The target is a protein N-acetyltransferase of the RimJ/RimL family from Lentibacter algarum.

Target sequence: MSAPLIPVIETERLRLRGPKVNDLAPLTAFFETEGSAFVGGPMSAGATQTAMLSTIGSWALYGYGLWHVAIRATDRFIGWVGLLPRADKPEPSFAGAIMTADQRQGYALEAGRAALSHLTGQMNRFAPVTYIDAKNVPSLRAASQLGFAQEAADEAEITLRYVGRAA

Starting antibody Fv, with VH and VL each numbered sequentially: VH: EVQLQQSGAELVKPGASVKLSCTASGFIFSKNNLHWVKQRPEQGLEWIGRIDLRKGKIRYDPKFQGKATITADTSSNSAYLQVSSLTSEDTAVYYCARDGDGLRVMAYWGQGTSVTVSS VL: DIQMTQTTSSLSASLGDRVTISCRASQDVLNWINWYQQKPDGTVKLLIYYASRLQSGVPSRFSGSGSGTDYSLTISNLEQEDVATYFCQQNFLTKVTFGGGTKLEIK

Computed backbone of the complex, before any changes:
């Protein structure tokens, strides 16, 4: 039996899954806004499509990547979470975002905890790292709540290491 | 075992300078911050500053800017604190402390060096 | 600058007691606060890091809790060796400050 290319994870309210074609429209809309500034945006629809396709490539090439996050009941796309390959960094970055309209409902933490549990358990990536802009306080708060600890810091960027345990 | 060994007690005159040392044993200085902390008699802990031992970058608490000078010599696994223009307010125990591996937390502390400024 | 306040400067308790020491930050420090023990001989040790994580080699009777601006160190089942001064400390990003300390004595 072969494993799926991208594993599926379900939580109380969410499904972490591979990208679907219908995810592109809401993803494009998000990357056209200022809300995407800390995650590589704003960017064009063409660049957004390339980024979504590269998520699949990451899983195929490296065995890890970003999950698309969807509402479990409806499969409606609301964001992403997982490991982002970083050629400019020593290690891939744990990263994620929730679409603006779906923020502040605890989805980022729910998705992040599920992704970290899978990475540290099923995938044996025991200590993921994240690189966060020092001015991105919401992401620093989310990382702290998820169980990341500061490993290095300067005025521009904080490197954080996951110190929680898979249970 | 990681240990930080500090230089011995100092009795010094007002207006002079003192240079304190902190030497690592059981490992080589490499990738961490090393901090200096002051404690006046019957007082709390005050952070003086830190040096990033990998890059040599130093940050001071503004209160100690110009008063304290942090240096390091990685070939001797040592860091130094110089305190200048000594007054009675500089009478204190001075600690060095190193961040833990992969953590930004002062996990290892030296034993402290007592400095007494008296005429 | 972030200020750390330990309003209780000294505390007396009996052996076997449960003791809680409080620390308040002047702003949210995102649980990036640590607790240190200073023994009467001047020896300083890290007890708790990042609000609630127990440092290796520290007895499990020590625990930390809190969030936002309010944090606590708890010692369950107080022992004679716990006579010390306890300091909280924040390291939010590049800034480092200590609380004033809480001296714990046995009755």
């Amino acid at each position: 039996m072969s494993a799926p290319l991208i594993p599926v994870i379900e939580t109380e309210r969410l499904r972490l899954r591979g990208p679907k074609v219908n995810d592109l429209a809401p993803l494009t809309a998000f990357f056209e806004t200022e809300g995407s500034a800390f995650v590589g945006g704003p960017m064009s629809a063409g660049a957004t499509q390339t980024a979504m396709l590269s998520t699949i490539g990451s899983w195929a090439l490296y065995g890890y990547g970003l999950w698309h996050v969807a509402i479990r009941a409806t499969d409606r796309f609301i964001g992403w979470v997982g490991l982002l390959p970083r050629a400019d960094k020593p290690e891939p970055s744990f990263a994620g975002a929730i679409m603006t309209a779906d923020q502040r409902q605890g989805y980022a933490l729910e998705a992040g905890r599920a992704a970290l549990s899978h990475l540290t358990g099923q995938m044996n990536r025991f200590a993921p790292v994240t690189y966060i802009d020092a001015k991105n306080v919401p992401s620093l708060r989310a990382a702290s709540q998820l169980g990341f600890a500061q490993e290095a810091a300067d005025e521009a960027e904080i490197t954080l290491r996951y110190v929680g345990r898979a249970a | 075992e990681v240990q930080l060994q500090q230089s011995g007690a100092e009795l010094v005159k007002p207006g002079a300078s003192v240079k304190l040392s902190c030497t690592a044993s059981g490992f080589i200085f490499s990738k961490n911050n090393l901090h200096w902390v002051k404690q006046r008699p019957e007082q709390g802990l005050e952070w003086i500053g830190r040096i990033d031992l990998r890059k040599g970058k130093i940050r001071y608490d503004p209160k100690f800017q110009g008063k304290a000078t942090i240096t390091a010599d990685t070939s001797s696994n040592s860091a130094y604190l110089q305190v200048s223009s000594l007054t009675s307010e500089d009478t204190a125990v001075y600690y060095c402390a190193r961040d833990g591996d992969g953590l930004r937390v002062m996990a290892y502390w030296g034993q402290g060096t007592s400095v007494t400024v008296s005429s | 600058d972030i200020q750390m306040t330990q309003t209780t400067s000294s505390l007396s308790a009996s052996l076997g007691d449960r003791v809680t020491i409080s620390c308040r930050a002047s702003q949210d420090v995102l649980n990036w606060i640590n607790w240190y023990q200073q023994k009467p001989d001047g020896t300083v040790k890290l007890l708790i890091y990042y609000a609630s994580r127990l440092q290796s080699g520290v007895p499990s009777r020590f625990s930390g809790s809190g969030s936002g601006t309010d944090y606590s160190l708890t010692i369950s089942n107080l022992e004679q060796e716990d006579v010390a001064t306890y300091f909280c400390q924040q390291n939010f990003l590049t800034k480092v400050t200590f609380g004033g300390g809480t001296k714990l004595e046995i009755k």

All structures and binding outcomes here come from computation, and none was measured.

The first step, VL L30Y/T94V, was predicted to be severely damaging. VL L30 had rested against L140 and R141 on a target helix, with a backbone hydrogen bond to S144, while VL T94 had no consistent contact. The variant could not be placed reliably on the target, so there were no new contacts to inspect. A bulky ring may have crowded the helix, but the loss of the threonine hydroxyl could also have mattered. The starting design remained the baseline.

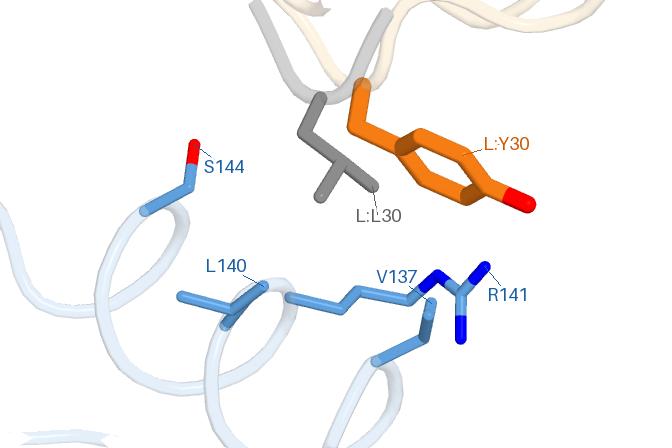
VL L30Y, laid onto the earlier pose near target L140, R141 and S144, with the old side chain in gray, the new one in orange and target residues in blue. Here and below, any dashes link polar atoms that lie close in one sampled model; the discussion ignores those that don't recur across predictions.

Next came VH R104S with VL N31K/R53H, and computed binding went up. VL R53 had only grazed a target loop, whereas histidine hydrogen-bonded to the backbone of V163 and G164 and lay against V163, R165 and A166. A compact ring may suit that loop better than a long, positively charged side chain near the target's own R165.

VH S104 gave up the arginine's side-chain hydrogen bond to target Q150 and its reach to A152 and A153, but kept the backbone-to-backbone bond with Q150. VL position 31 stayed at the fringe. Elsewhere, VH L103 gained contact with target A149 and V163, and VL W32 traded contact with Q150 for a hydrogen bond to the F148 backbone. No single substitution could be credited, and all three entered the baseline.

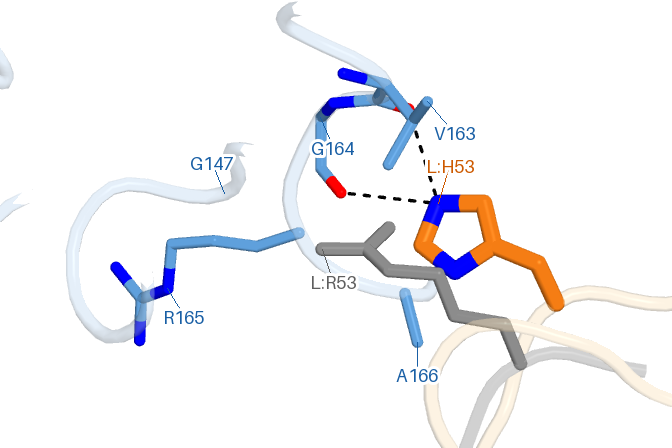
VL R53H beside target G147, V163, G164, R165 and A166.

With VL L30Y alone, the design was predicted to bind more weakly. Tyrosine kept the backbone hydrogen bond to target S144 and the contact with R141, but no longer lay against L140. A flat, rigid ring may fit this helix surface less comfortably than a branched leucine. The baseline kept L30.

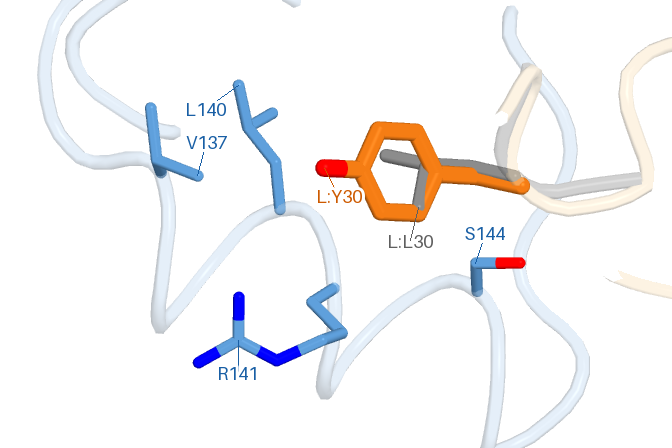
VL L30Y with target V137, L140, R141 and S144.

Pairing VH G102T with VL L93K was predicted to be advantageous. Like the leucine before it, VL K93 touched target I158 and made a backbone hydrogen bond to Q150, and it added a hydrogen bond to the backbone of A134. Lysine plausibly suits this spot because its hydrocarbon stem can cover a nonpolar residue while its amine reaches a carbonyl beyond. VH position 102 remained marginal in this model, brushing target E151 and R161 as glycine and only E151 as threonine. Both substitutions were carried forward.

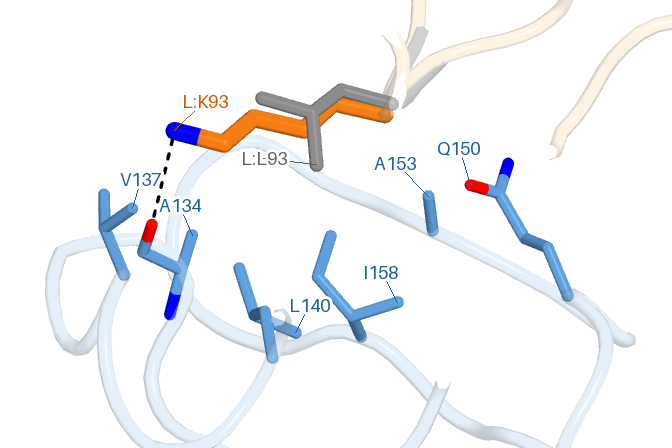
VL L93K among target A134, L140, Q150, A153 and I158.

Predicted affinity was higher again after VH R59L with VL K31A. The contacts did not explain why. VH R59 had formed a salt bridge with target E155, which leucine replaced with no lasting contact, and VL position 31 only skimmed S144 before and after. An exposed salt bridge can be worth little once the cost of shedding water is paid, which might account for this one being expendable. The pair became part of the baseline.

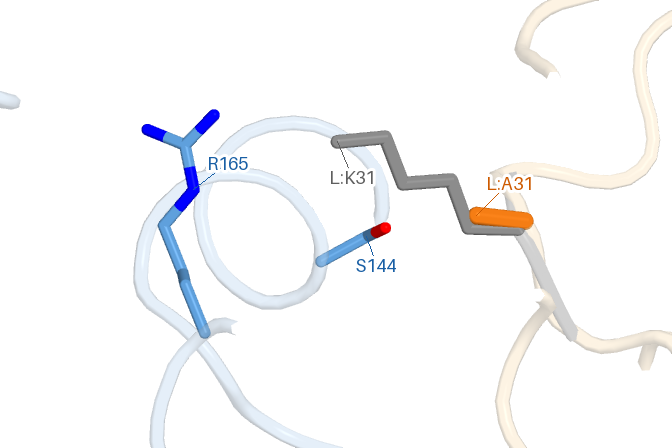
VL K31A near target S144 and R165.

VL L30Y was then tried on this updated baseline, and computed binding went down. This time tyrosine retained the leucine's contacts with target L140, R141 and S144 and even added a hydrogen bond to R141. Lost contact with L140 therefore could not be the general explanation for its poor showing. A subtler mismatch of shape seemed more likely, and leucine stayed.

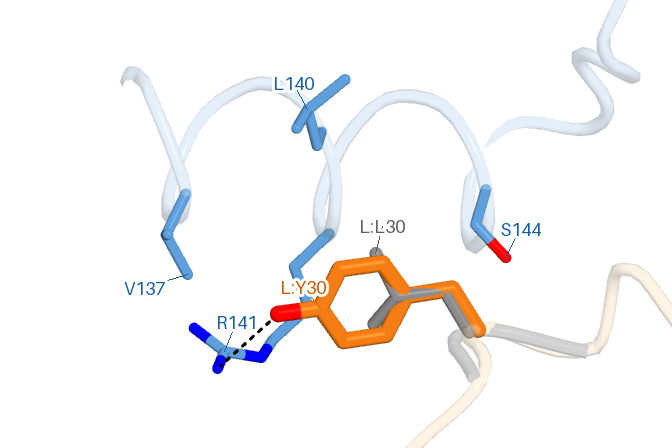
VL L30Y alongside target L140, R141 and S144.

The following step, VL N91S/F92K, sharply lowered predicted affinity. VL N91 had hydrogen-bonded through its backbone to target Q150, and VL F92 had lain just within reach of the same residue. No trustworthy binding arrangement emerged for the variant. Serine could in principle make the same backbone bond, so the original side chains may have been holding CDR-L3 in shape, though their roles could not be separated. Neither substitution was kept.

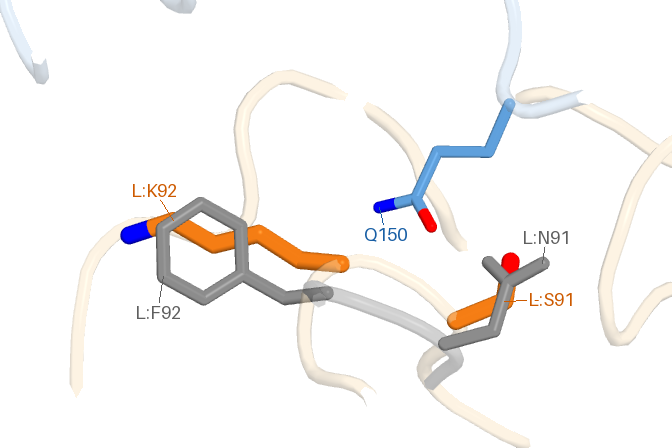
VL N91S/F92K, laid onto the earlier pose beside target Q150.

Reverting VH position 102 with T102G was predicted to be damaging. In the current baseline, threonine sat against target R161, whereas glycine made only glancing contact with R161 and E151. This isolated one half of the earlier VH G102T and VL L93K pair and showed that the threonine contributed in the predictions. It may have supplied a little extra surface or restrained CDR-H3, since glycine leaves a loop more flexible. T102 was retained.

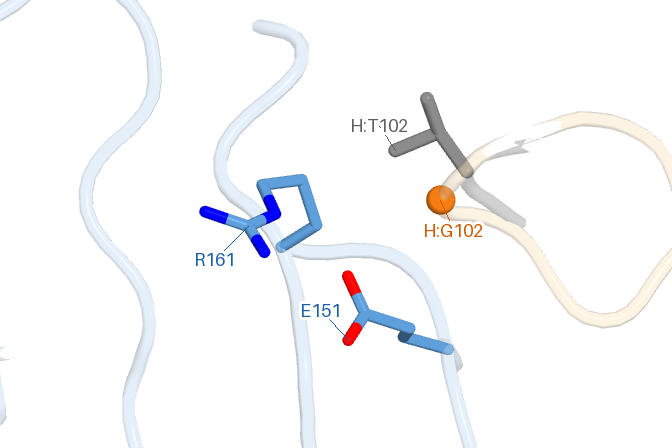
VH T102G near target E151 and R161.

The triple substitution VL L30F/W32N/T94V made computed binding fall steeply. All three original residues touched the target in the baseline. VL L30 lay on the helix, and VL T94 now met A153 and D154. VL W32 covered L140, S144 and L160 while hydrogen-bonding to the F148 backbone. The variant's position on the target was too uncertain to interpret. Replacing a broad indole with a small amide probably left a gap, but the other substitutions may have shared the blame, and the baseline was unchanged.

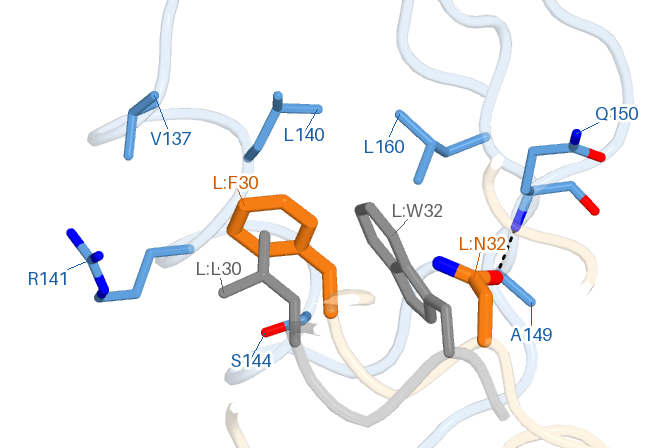
VL L30F and W32N with target L140, R141, S144, A149, Q150 and L160.

With the single substitution VL W32Y, the design was predicted to bind more tightly. Tyrosine preserved the hydrogen bond to the target's F148 backbone and the contacts with S144 and L160. It let go of L140 and settled against A149 and Q150 on the neighboring strand.

Around it, VL F92 picked up target L140 and VL Y50 gained contact with S144, while VH T102 lost its contact with R161 and VH S104 its packing against Q150. The smaller ring, still able to donate a hydrogen bond, seemed to fit better between helix and strand and to let its neighbors close in. Y32 joined the baseline.

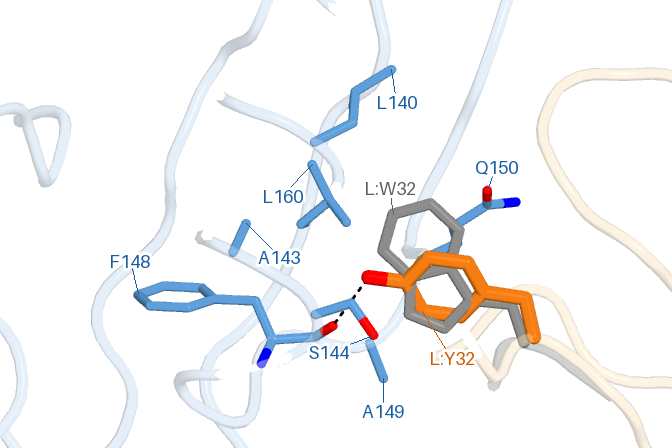
VL W32Y among target L140, S144, F148, A149, Q150 and L160.

VL Y32V came next, and predicted affinity was far lower. Valine held none of the tyrosine's contacts. VL Y50 shifted from target S144 toward Q150 and VH S104 regained contact with Q150, while VH R50 lost its hydrogen bond to the A153 backbone. Valine was presumably too short to fill the site, and its side chain had no donor for the F148 carbonyl. Tyrosine remained in place.

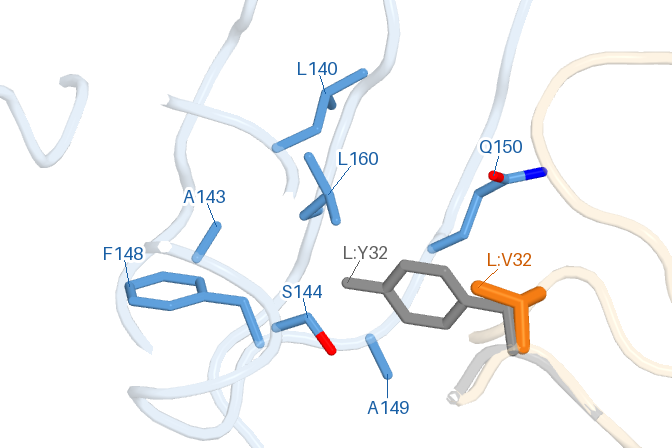
VL Y32V with target S144, F148, A149, Q150 and L160.

Combining VL D28P/Y50E/N91P was predicted to be highly damaging. VL P28 lost the aspartate's salt bridge to target R141. VL Y50 had spread across S144, G147, F148, A149 and V163, with hydrogen bonds to the S144 and F148 backbones, and glutamate exchanged all of this for a salt bridge to R165. VL P91 kept the backbone bond to Q150.

The binder also shifted on the target. VH L103 moved from A149 and V163 to Q150, VH T102 met A149, and VH R50 lost its bond to A153. Giving up a broad aromatic surface was a plausible cause, although the prolines could also have distorted their loops. The variant was set aside.

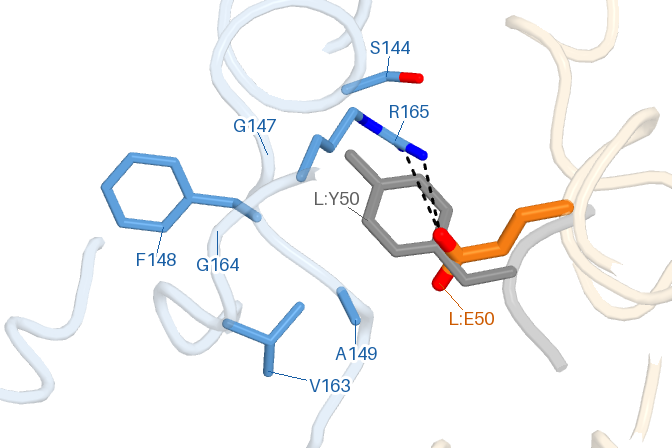
VL Y50E near target S144, F148, A149, V163 and R165.

Computed binding also dropped heavily for VH T102E with VL Y32L/F92P, and no dependable model of the complex was obtained. The step removed the VL Y32 ring and its hydrogen bond, along with the VL F92 ring that covered target L140. It also put a negative charge at VH position 102, close to target E151 as well as R161. Any of these could have contributed, so the result was consistent with a need for an aromatic VL residue 32 without proving it. The baseline stood.

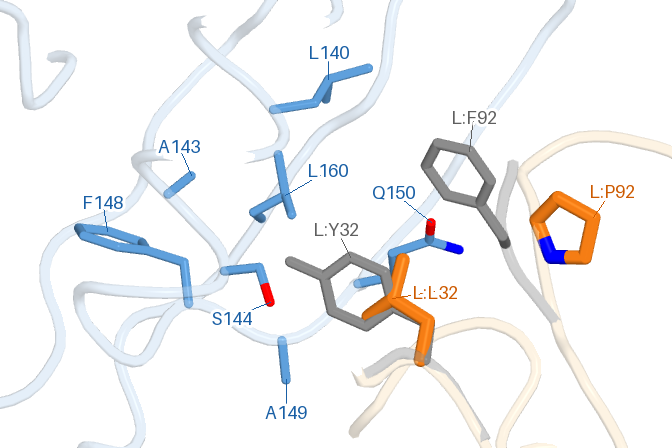
VL Y32L/F92P, laid onto the earlier pose near target L140, S144, F148, Q150 and L160.

After VH R50Y with VL Y50H, the design was predicted to bind more weakly. Tyrosine at VH position 50 lost the arginine's hydrogen bond to the target's A153 backbone and scarcely reached that residue. Histidine at VL position 50 still hydrogen-bonded to S144 and the F148 backbone, but covered less surface, losing G147 and V163. Small gains by VH T102 and S104 came with lost contacts from VH S104 to target E151 and from VL H53 to R165. Either substitution might have caused the decline, and neither was adopted.

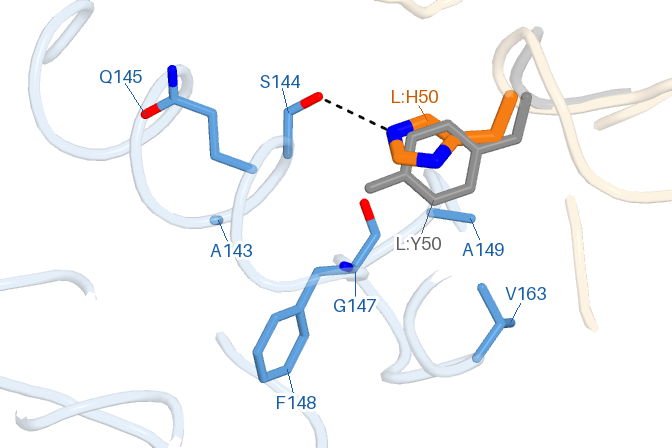
VL Y50H beside target S144, G147, F148, A149 and V163.

The best design overall was the one reached with VL W32Y, carrying VH R59L/G102T/R104S and VL N31A/W32Y/R53H/L93K. It was predicted to bind far more tightly than the starting antibody, with a confidently modelled interface.

Final sequence: VH: EVQLQQSGAELVKPGASVKLSCTASGFIFSKNNLHWVKQRPEQGLEWIGRIDLRKGKILYDPKFQGKATITADTSSNSAYLQVSSLTSEDTAVYYCARDGDTLSVMAYWGQGTSVTVSS VL: DIQMTQTTSSLSASLGDRVTISCRASQDVLAYINWYQQKPDGTVKLLIYYASHLQSGVPSRFSGSGSGTDYSLTISNLEQEDVATYFCQQNFKTKVTFGGGTKLEIK

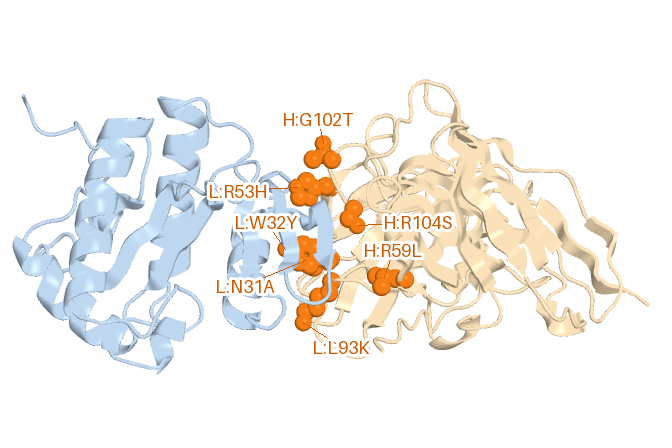
The whole final complex, with the target in pale blue, the binder in pale orange and side chains that differ from the start as orange spheres.

Taken together, the predictions favored a binder that covered the target's L140–S144 helix face and the strand running from F148, with many hydrogen bonds to exposed backbone. The clearest preference was for an aromatic hydrogen-bond donor at VL position 32, where tyrosine beat tryptophan and valine did much worse. Leucine was favored over tyrosine at VL position 30, and threonine over glycine at VH position 102.

Other preferences were less certain, because those positions changed only in combination or not at all. The favored design placed the broad ring of VL Y50 over the target's helix and strand, nonpolar VL F92 and VH L103 on L140 and A149/V163, and VL D28 opposite R141. VL H53, VL K93 and VH R50 reached the target backbone at G164, A134 and A153, while VL T94 lay against A153 and D154. Target Q150 was held by backbone bonds from VL N91, VL K93 and VH S104, the last needing no large side chain.

The predictions argued against rings at VL position 30, small or aliphatic residues at VL position 32, and, more tentatively, disturbing VL N91 and F92 or trading the VL Y50 ring for a charge. An added hydrogen bond or salt bridge was no guarantee of better computed binding, and a close fit appeared to matter more.